Target sequence: MDVHNAAEAETIFRTKFLSTLKHDFVVLETQEHDFGWVFLYTTRRYVETKDPSTLVPGSGPVVVLRNGDVVPLTTSAPPDMAIAAFEADWRKAQGR

Starting binder sequence: SDEELVKFYKENEPKLKKKYKKFGLPPPDFDNDDDIKGVLANLDYIFGKLSPKEKIEIIKKFIQ

The predicted pose of the binder on its target:
């Protein structure tokens, strides 16, 4: 399956990843990269209130690749570092 | 301090595991301090800089 834009990627993210969660999580941020799209998500309550007491520790970034694969990234590093490490591994696998 | 934050997180492992399961999120490896630090650093990325004391309060609300 070819994913052509952020809207298609978000639909996949919502149906393949967010739907598996048992709490009201929403998309916070979408980043486009060469490998696909990165989604950051958090509670709807936080997005609406900006009250940090509504945050859940451990909502790490999730990648949707251009082939439609969904890859939750490690939470053992800050999101910026997890994304950078994923990109480095992806480029290595591409022979670049 | 960051040491007190990690210790607090580890001491609450049973309550945390229960909440992660309730929310459908995978828990970190509670024996891996880097996993715990990464999970807690996610809070800084979403909100902006939080003190260890502020993070302890977020954890308390999450597990109550």

The target was an immunity protein 35 domain-containing protein from Hyphomicrobiales, and the starting design a 64-residue minibinder with three helices. The site comprised the target's loop from Leu55 to Pro61, a neighbouring helical patch including Tyr46 and Pro52, strand residues such as Phe25 and Leu28, and the stretches from Leu21 to His23 and from Thr75 to Asp80. The binder's second helix lay across this surface, with the first and third helices also contributing. Every structure and binding outcome described here came from computation, and none from measurement. Each round began from the best design so far, called the parent sequence, and was judged against it.

The first round put valine in place of Tyr20, in the binder's first helix. In simulations of the complex, this variant was predicted to bind far less favorably than the parent sequence. Tyrosine had rested against the target's Pro57 and hydrogen-bonded to its backbone, whereas the short valine only grazed it. The binder's Asn42 also lost its bonds to the target's Ser59, suggesting that the tyrosine helped seat the whole loop.

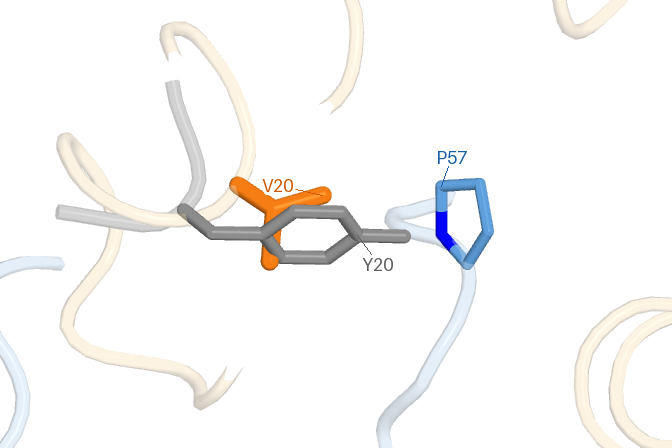
Valine in place of Tyr20 beside the target's Pro57, with the old side chain gray, the new one orange and the target blue. Each close-up shows one of several predicted models, with close polar atoms joined by dashes; the text goes by what most predictions agree on, which may be fewer bonds.

When isoleucine in place of Gly38 and asparagine in place of Ile46 were introduced in the second helix, the prediction was much looser binding. No reliable bound arrangement emerged, so the new contacts were unknown. Ile46 had lain against the target's Leu28, Tyr46 and Leu55, a greasy setting for a polar amide, and Gly38 may have had little room to grow beside the target's Thr75 to Ala77. Either edit could have been responsible.

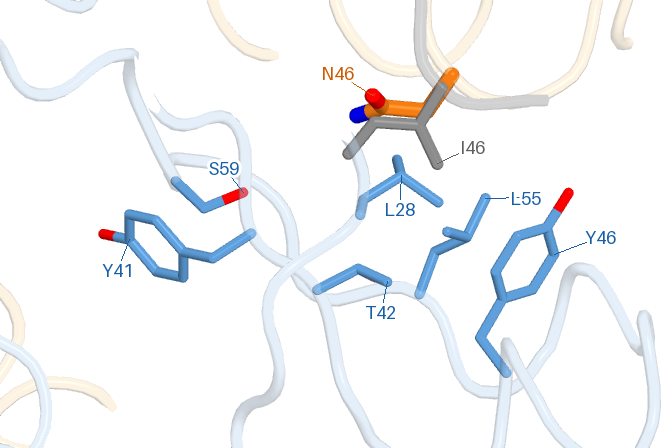
Asparagine in place of Ile46, with target residues including Leu28, Tyr46 and Leu55.

Valine in place of Tyr20, now with glutamate in place of the binder's Lys22, was expected to leave the binder holding the target far less tightly. Position 22 only skimmed the target's own Lys22 with either charge, while the tyrosine's hold on the target's Pro57 was again lost. The first round had shown that valine alone could account for such a decline.

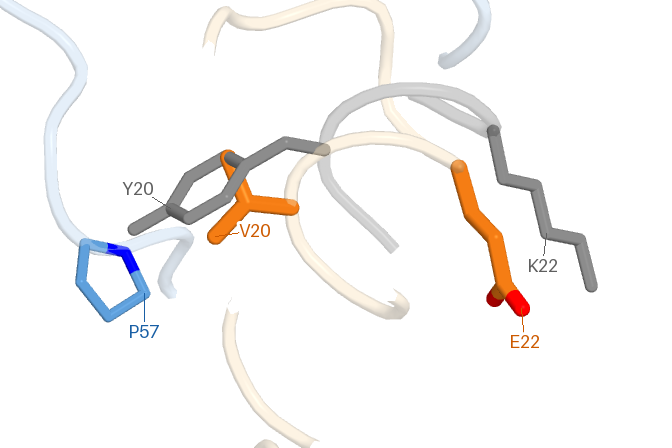
Valine in place of Tyr20, from the variant also carrying glutamate at 22, with the target's Pro57.

With valine in place of the binder's Lys22 and arginine in place of Leu43, predicted affinity turned out lower. Position 22 remained peripheral. Leu43, in the second helix, had touched the target's Leu55 and Pro57; arginine kept only Leu55, and the binder's Tyr20 and Val39 lost interactions with the same loop. A charged side chain plausibly fitted this nonpolar spot poorly, although it was not tested alone.

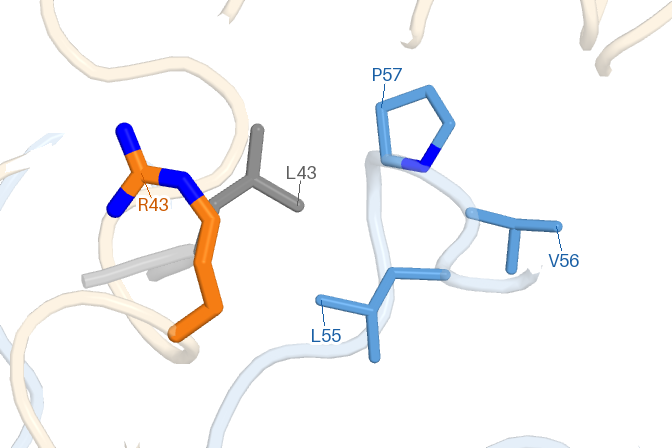
Arginine in place of Leu43, with the target's Leu55, Val56 and Pro57.

The next round placed glutamine in place of Asn42, in the second helix, and the simulated complex was more favorable than that of the parent sequence. Asparagine had hydrogen-bonded only to the target's Ser59. Glutamine, longer by a methylene group, bonded to the backbone of both Gly58 and Ser59 and nestled against Gly58, Thr75 and Pro79. This reach apparently outweighed a lost bond between the binder's Tyr45 and the target's Gln31. The edit was carried forward.

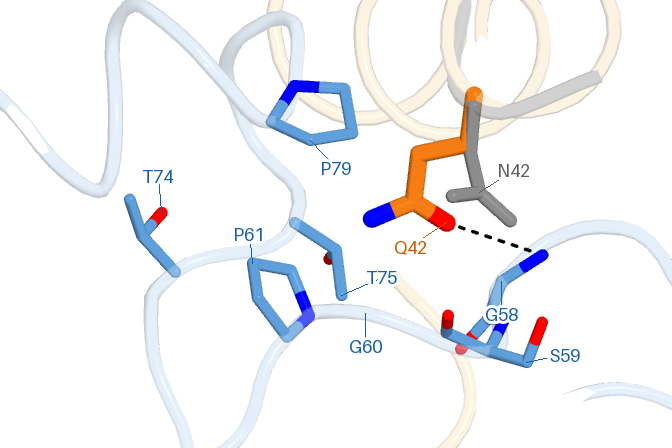
Glutamine in place of Asn42, with target residues including Gly58, Ser59, Thr75 and Pro79.

Introducing histidine in place of Phe47, further along that helix, gave tighter predicted binding. Histidine preserved phenylalanine's contact with the target's Tyr46 and Pro52 and added a hydrogen bond to Tyr46, as a ring containing nitrogen can. The binder's Lys61 also gained a bond to the target's Ser53. Adding polarity without giving up a flat ring seemed to suit this patch, and histidine joined the parent sequence.

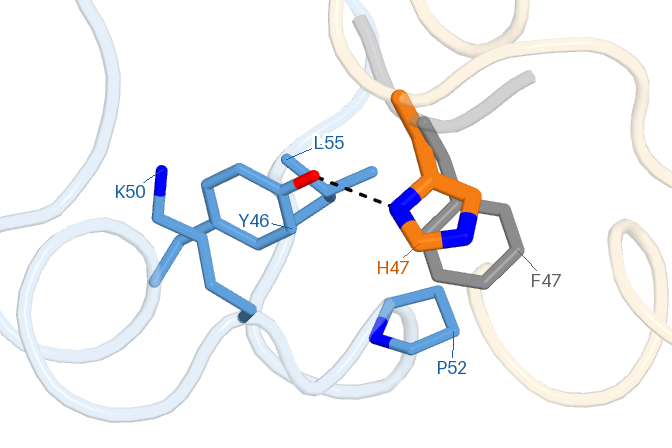
Histidine in place of Phe47, with the target's Tyr46, Lys50, Pro52 and Leu55.

Phenylalanine in place of Leu25, in the loop after the first helix, was expected to leave the binder less tightly attached. The ring retained leucine's contacts with the target's Leu21, Phe25 and Tyr41 and extended to Val56, Gly58 and Ser59. However, the binder's Tyr20 no longer lay against the target's Pro57, so the added bulk may have disturbed a more valuable interaction.

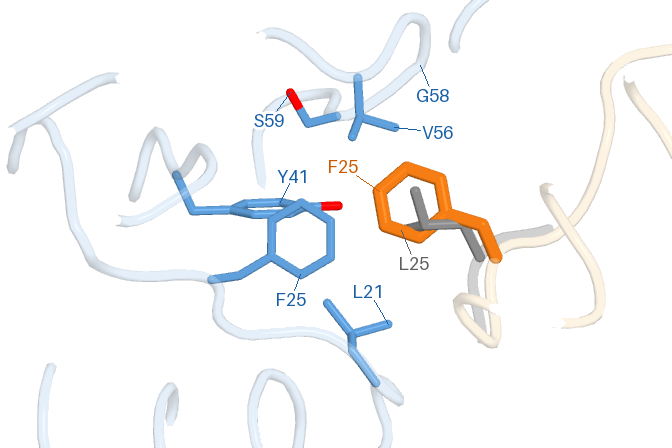
Phenylalanine in place of Leu25, with the target's Leu21, Phe25, Tyr41, Val56, Gly58 and Ser59.

Following alanine in place of Val39, in the second helix, computed affinity fell. Valine had fitted against the target's Pro57, Gly58 and Thr75, whereas alanine made only a backbone hydrogen bond with Gly58. The binder's Tyr20 lost its packing here too. A methyl group was probably too small to fill the space.

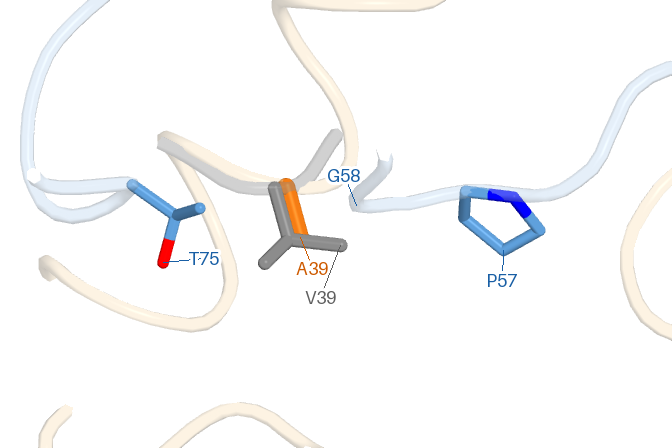
Alanine in place of Val39, with the target's Pro57, Gly58 and Thr75.

A variant with leucine in place of Ala41 in the second helix and methionine in place of Ile58 in the third was computed to bind far less favorably than the parent sequence. Position 41 still met the target's Pro78, and position 58 its Pro52 and Leu55. Elsewhere one hydrogen bond was traded for another, so the contacts did not explain the size of the decline or identify the edit behind it.

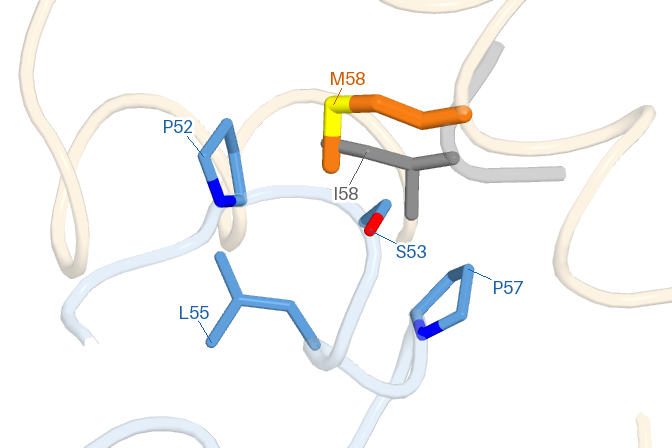
Methionine in place of Ile58, with the target's Pro52, Ser53, Leu55 and Pro57.

When phenylalanine was introduced in place of Tyr20, the model showed looser binding. The ring still leaned on the target's Pro57, but without a hydroxyl it could not bond to the backbone, and the binder's Leu25, Val39 and Leu43 each shed contact. The decline was milder than valine had caused in an earlier parent sequence, suggesting that both ring and hydroxyl contributed.

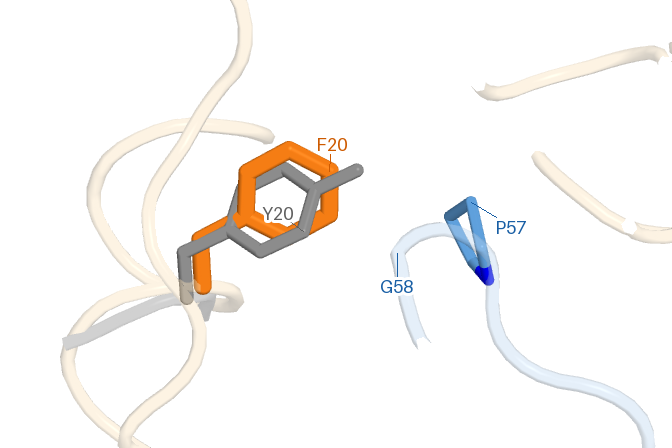
Phenylalanine in place of Tyr20, with the target's Pro57 and Gly58.

Glutamate in place of Val39, combined with isoleucine in place of His47, was predicted to weaken binding greatly. Glutamate exchanged valine's nonpolar fit for hydrogen bonds to the target's Gly58 backbone and Thr75. Isoleucine touched the target's Pro52 and Leu55 but abandoned its Tyr46, and the binder's Tyr20 lost its bond to Pro57. The new polar contacts apparently did not compensate, though the edits could not be separated.

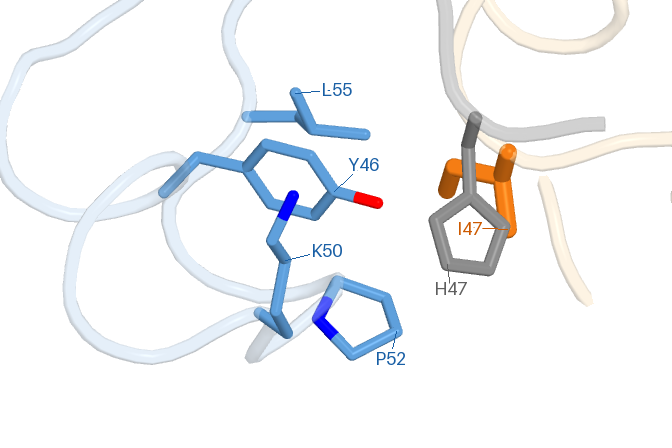
Isoleucine in place of His47, with the target's Tyr46, Lys50, Pro52 and Leu55.

After tryptophan in place of the binder's Lys22 and isoleucine in place of Leu43, modelled affinity turned out much lower. Even tryptophan scarcely reached the target. Isoleucine lost the target's Pro57 and only brushed Leu55, perhaps because it branches closer to the backbone than leucine. As with arginine, the loss of Pro57 pointed to position 43, but the accompanying edit left that uncertain.

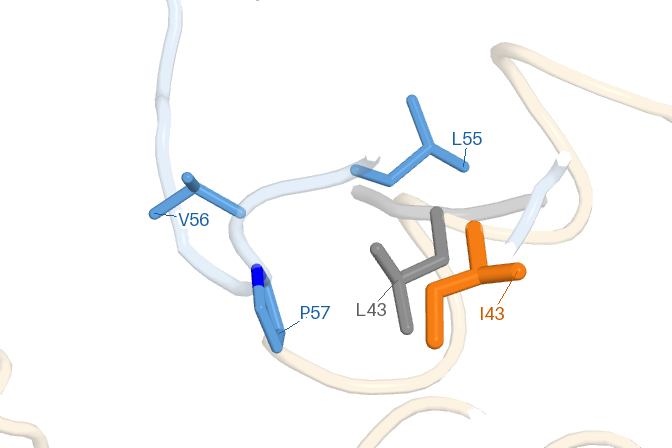
Isoleucine in place of Leu43, with the target's Leu55, Val56 and Pro57.

Glutamine in place of Asp34, in the second helix, was then paired with lysine in place of Ile58. The simulations ranked this variant far below the parent sequence and could not place it on the target with confidence. Asp34 had been marginal to the interface, whereas Ile58 had covered the target's Pro52 and Leu55. A charge against that nonpolar surface was the likelier, though unproven, cause.

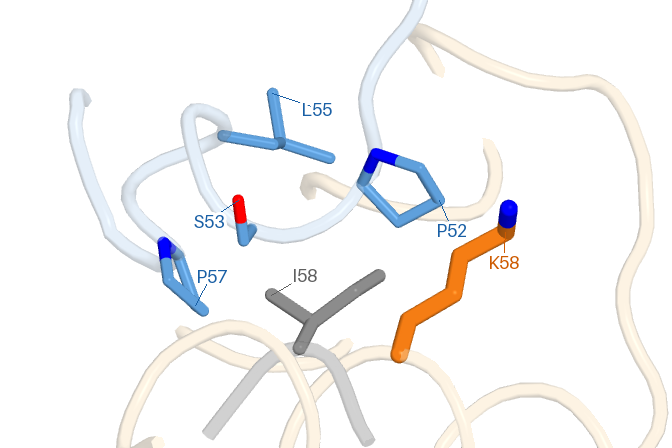
Lysine in place of Ile58, with the target's Pro52, Ser53, Leu55 and Pro57.

Introducing isoleucine in place of Phe23, in the first helix, along with asparagine in place of Asp34, led to tighter predicted binding. Isoleucine kept the backbone hydrogen bond with the target's Lys22 and the contact with His23, but gave up Phe25 and Val56, while asparagine only just reached the target's Ser76. The binder's Leu25 and Lys61 also lost interactions. The contacts therefore offered no explanation, and neither edit could be credited alone. Both were carried forward.

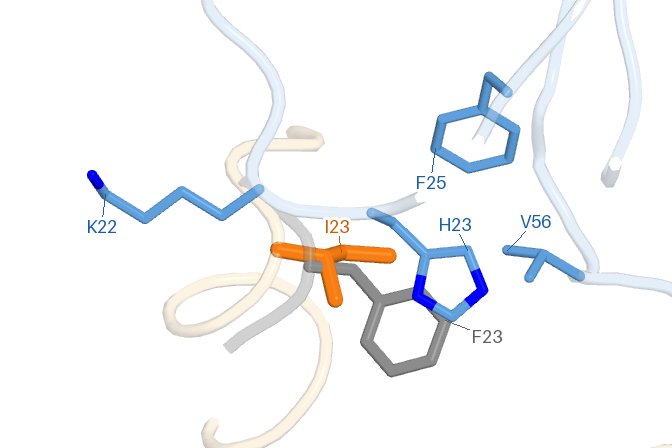
Isoleucine in place of Phe23, with the target's Lys22, His23, Phe25 and Val56.

Leucine in place of Phe62, in the third helix, was expected to leave the binder gripping the target less tightly. Both side chains met the target's Val56 and Pro57. The binder's Ile58 slipped off the target's Leu55, although other contacts appeared elsewhere. A broad ring may have covered the loop better, but the contacts gave no clear answer.

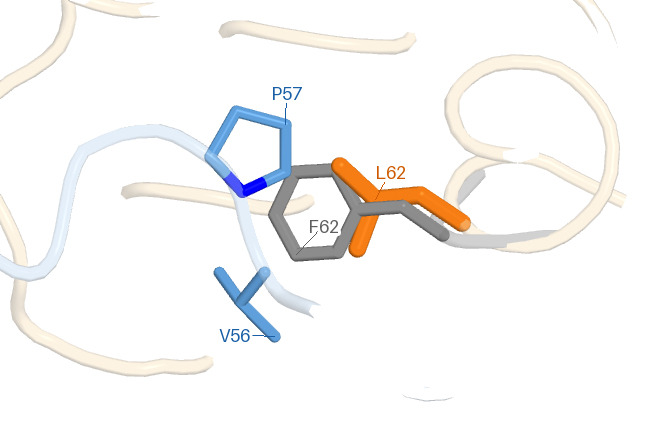
Leucine in place of Phe62, with the target's Val56 and Pro57.

With glutamate in place of the binder's Lys22 and lysine in place of Asn34, predicted affinity was essentially unchanged. These positions remained at the fringe, near the target's Lys22 and Ser76 respectively, and presumably tolerated the altered charges because they were exposed. The parent sequence was retained.

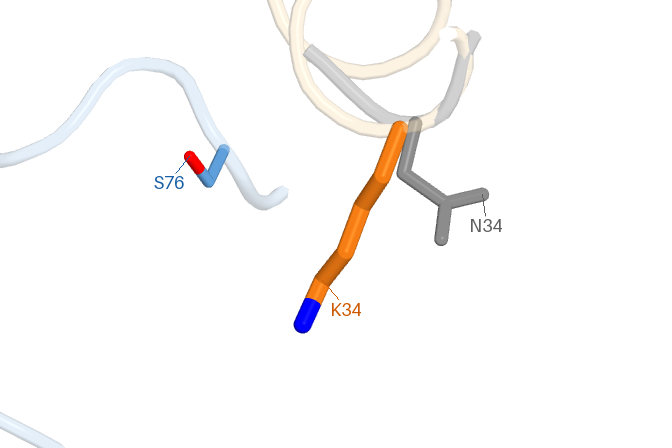
Lysine in place of Asn34, with the target's Ser76.

The variant with phenylalanine in place of Leu50, in the loop after the second helix, was predicted to bind less favorably than the parent sequence. Leucine had rested on the target's Pro52, and the ring added Leu55. Yet the binder's Ala41 parted from the target's Pro78, and Gln42 from its Gly58, suggesting that the larger residue had shifted the second helix.

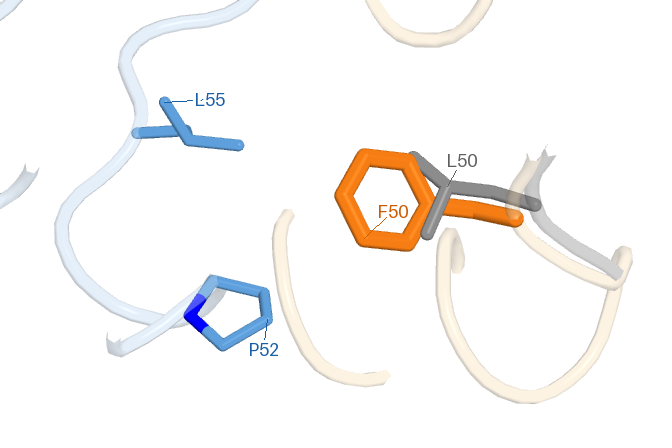
Phenylalanine in place of Leu50, with the target's Pro52 and Leu55.

When phenylalanine was introduced in place of the binder's Leu40, in the second helix, computed binding held about steady. Neither side chain engaged the target consistently, and the gains and losses elsewhere apparently balanced. The edit was not adopted.

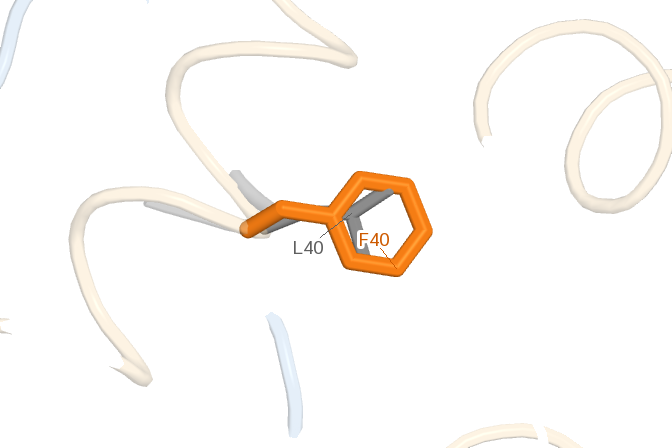
Phenylalanine in place of the binder's Leu40, with no target residue near enough to be drawn.

Alanine in place of Val39, this time with glutamine in place of Glu54 in the third helix, was expected to loosen binding. Position 54 had no lasting contact with the target in either form. Alanine again traded the fit against the target's Pro57, Gly58 and Thr75 for a backbone bond, consistent with its earlier result alone.

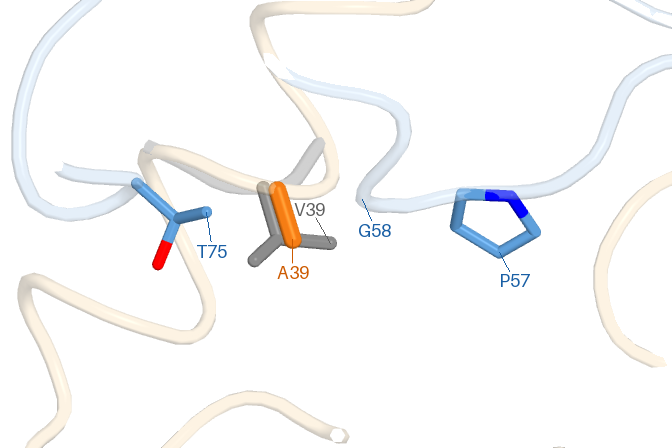
Alanine in place of Val39, with the target's Pro57, Gly58 and Thr75.

The best design overall carried isoleucine in place of Phe23, asparagine in place of Asp34, glutamine in place of Asn42 and histidine in place of Phe47. It was predicted to bind far better than the starting design, with a confidently modelled interface.

Final binder sequence: SDEELVKFYKENEPKLKKKYKKIGLPPPDFDNDNDIKGVLAQLDYIHGKLSPKEKIEIIKKFIQ

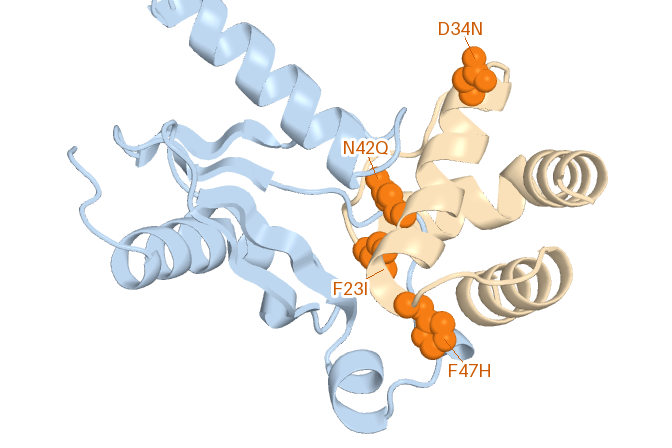
The final complex, with the target pale blue, the binder pale orange and the side chains that differ from the start as orange spheres.

Taken together, the predictions favored a binder that enclosed the target's Pro57 in well-fitted side chains and hydrogen-bonded to the backbone of its loop. On the binder, this meant tyrosine at 20 for both ring and hydroxyl, valine at 39, phenylalanine at 62, probably leucine at 43, and glutamine at 42 to reach the target's Gly58 and Ser59. Beside the target's Tyr46, histidine at 47 was preferred for combining a ring with a hydrogen bond. Paired edits gave more tentative support to isoleucine at binder positions 46 and 58, against the nonpolar surface around the target's Leu28, Pro52 and Leu55. Isoleucine at 23 and asparagine at 34 were favored as a pair, while positions 22, 34 and 40 appeared to allow some variation.

The predictions disfavored shrinking binder residues 20, 39 or 62, enlarging the loop leucines at 25 and 50 to phenylalanine, and combining leucine at 41 with methionine at 58. Every variant with a polar or charged residue at 39, 43, 46 or 58 also fared worse, although each carried a second edit. Added contacts were no guarantee of better predicted binding, particularly when they came at the expense of the hold on the target's loop from Pro57 to Ser59.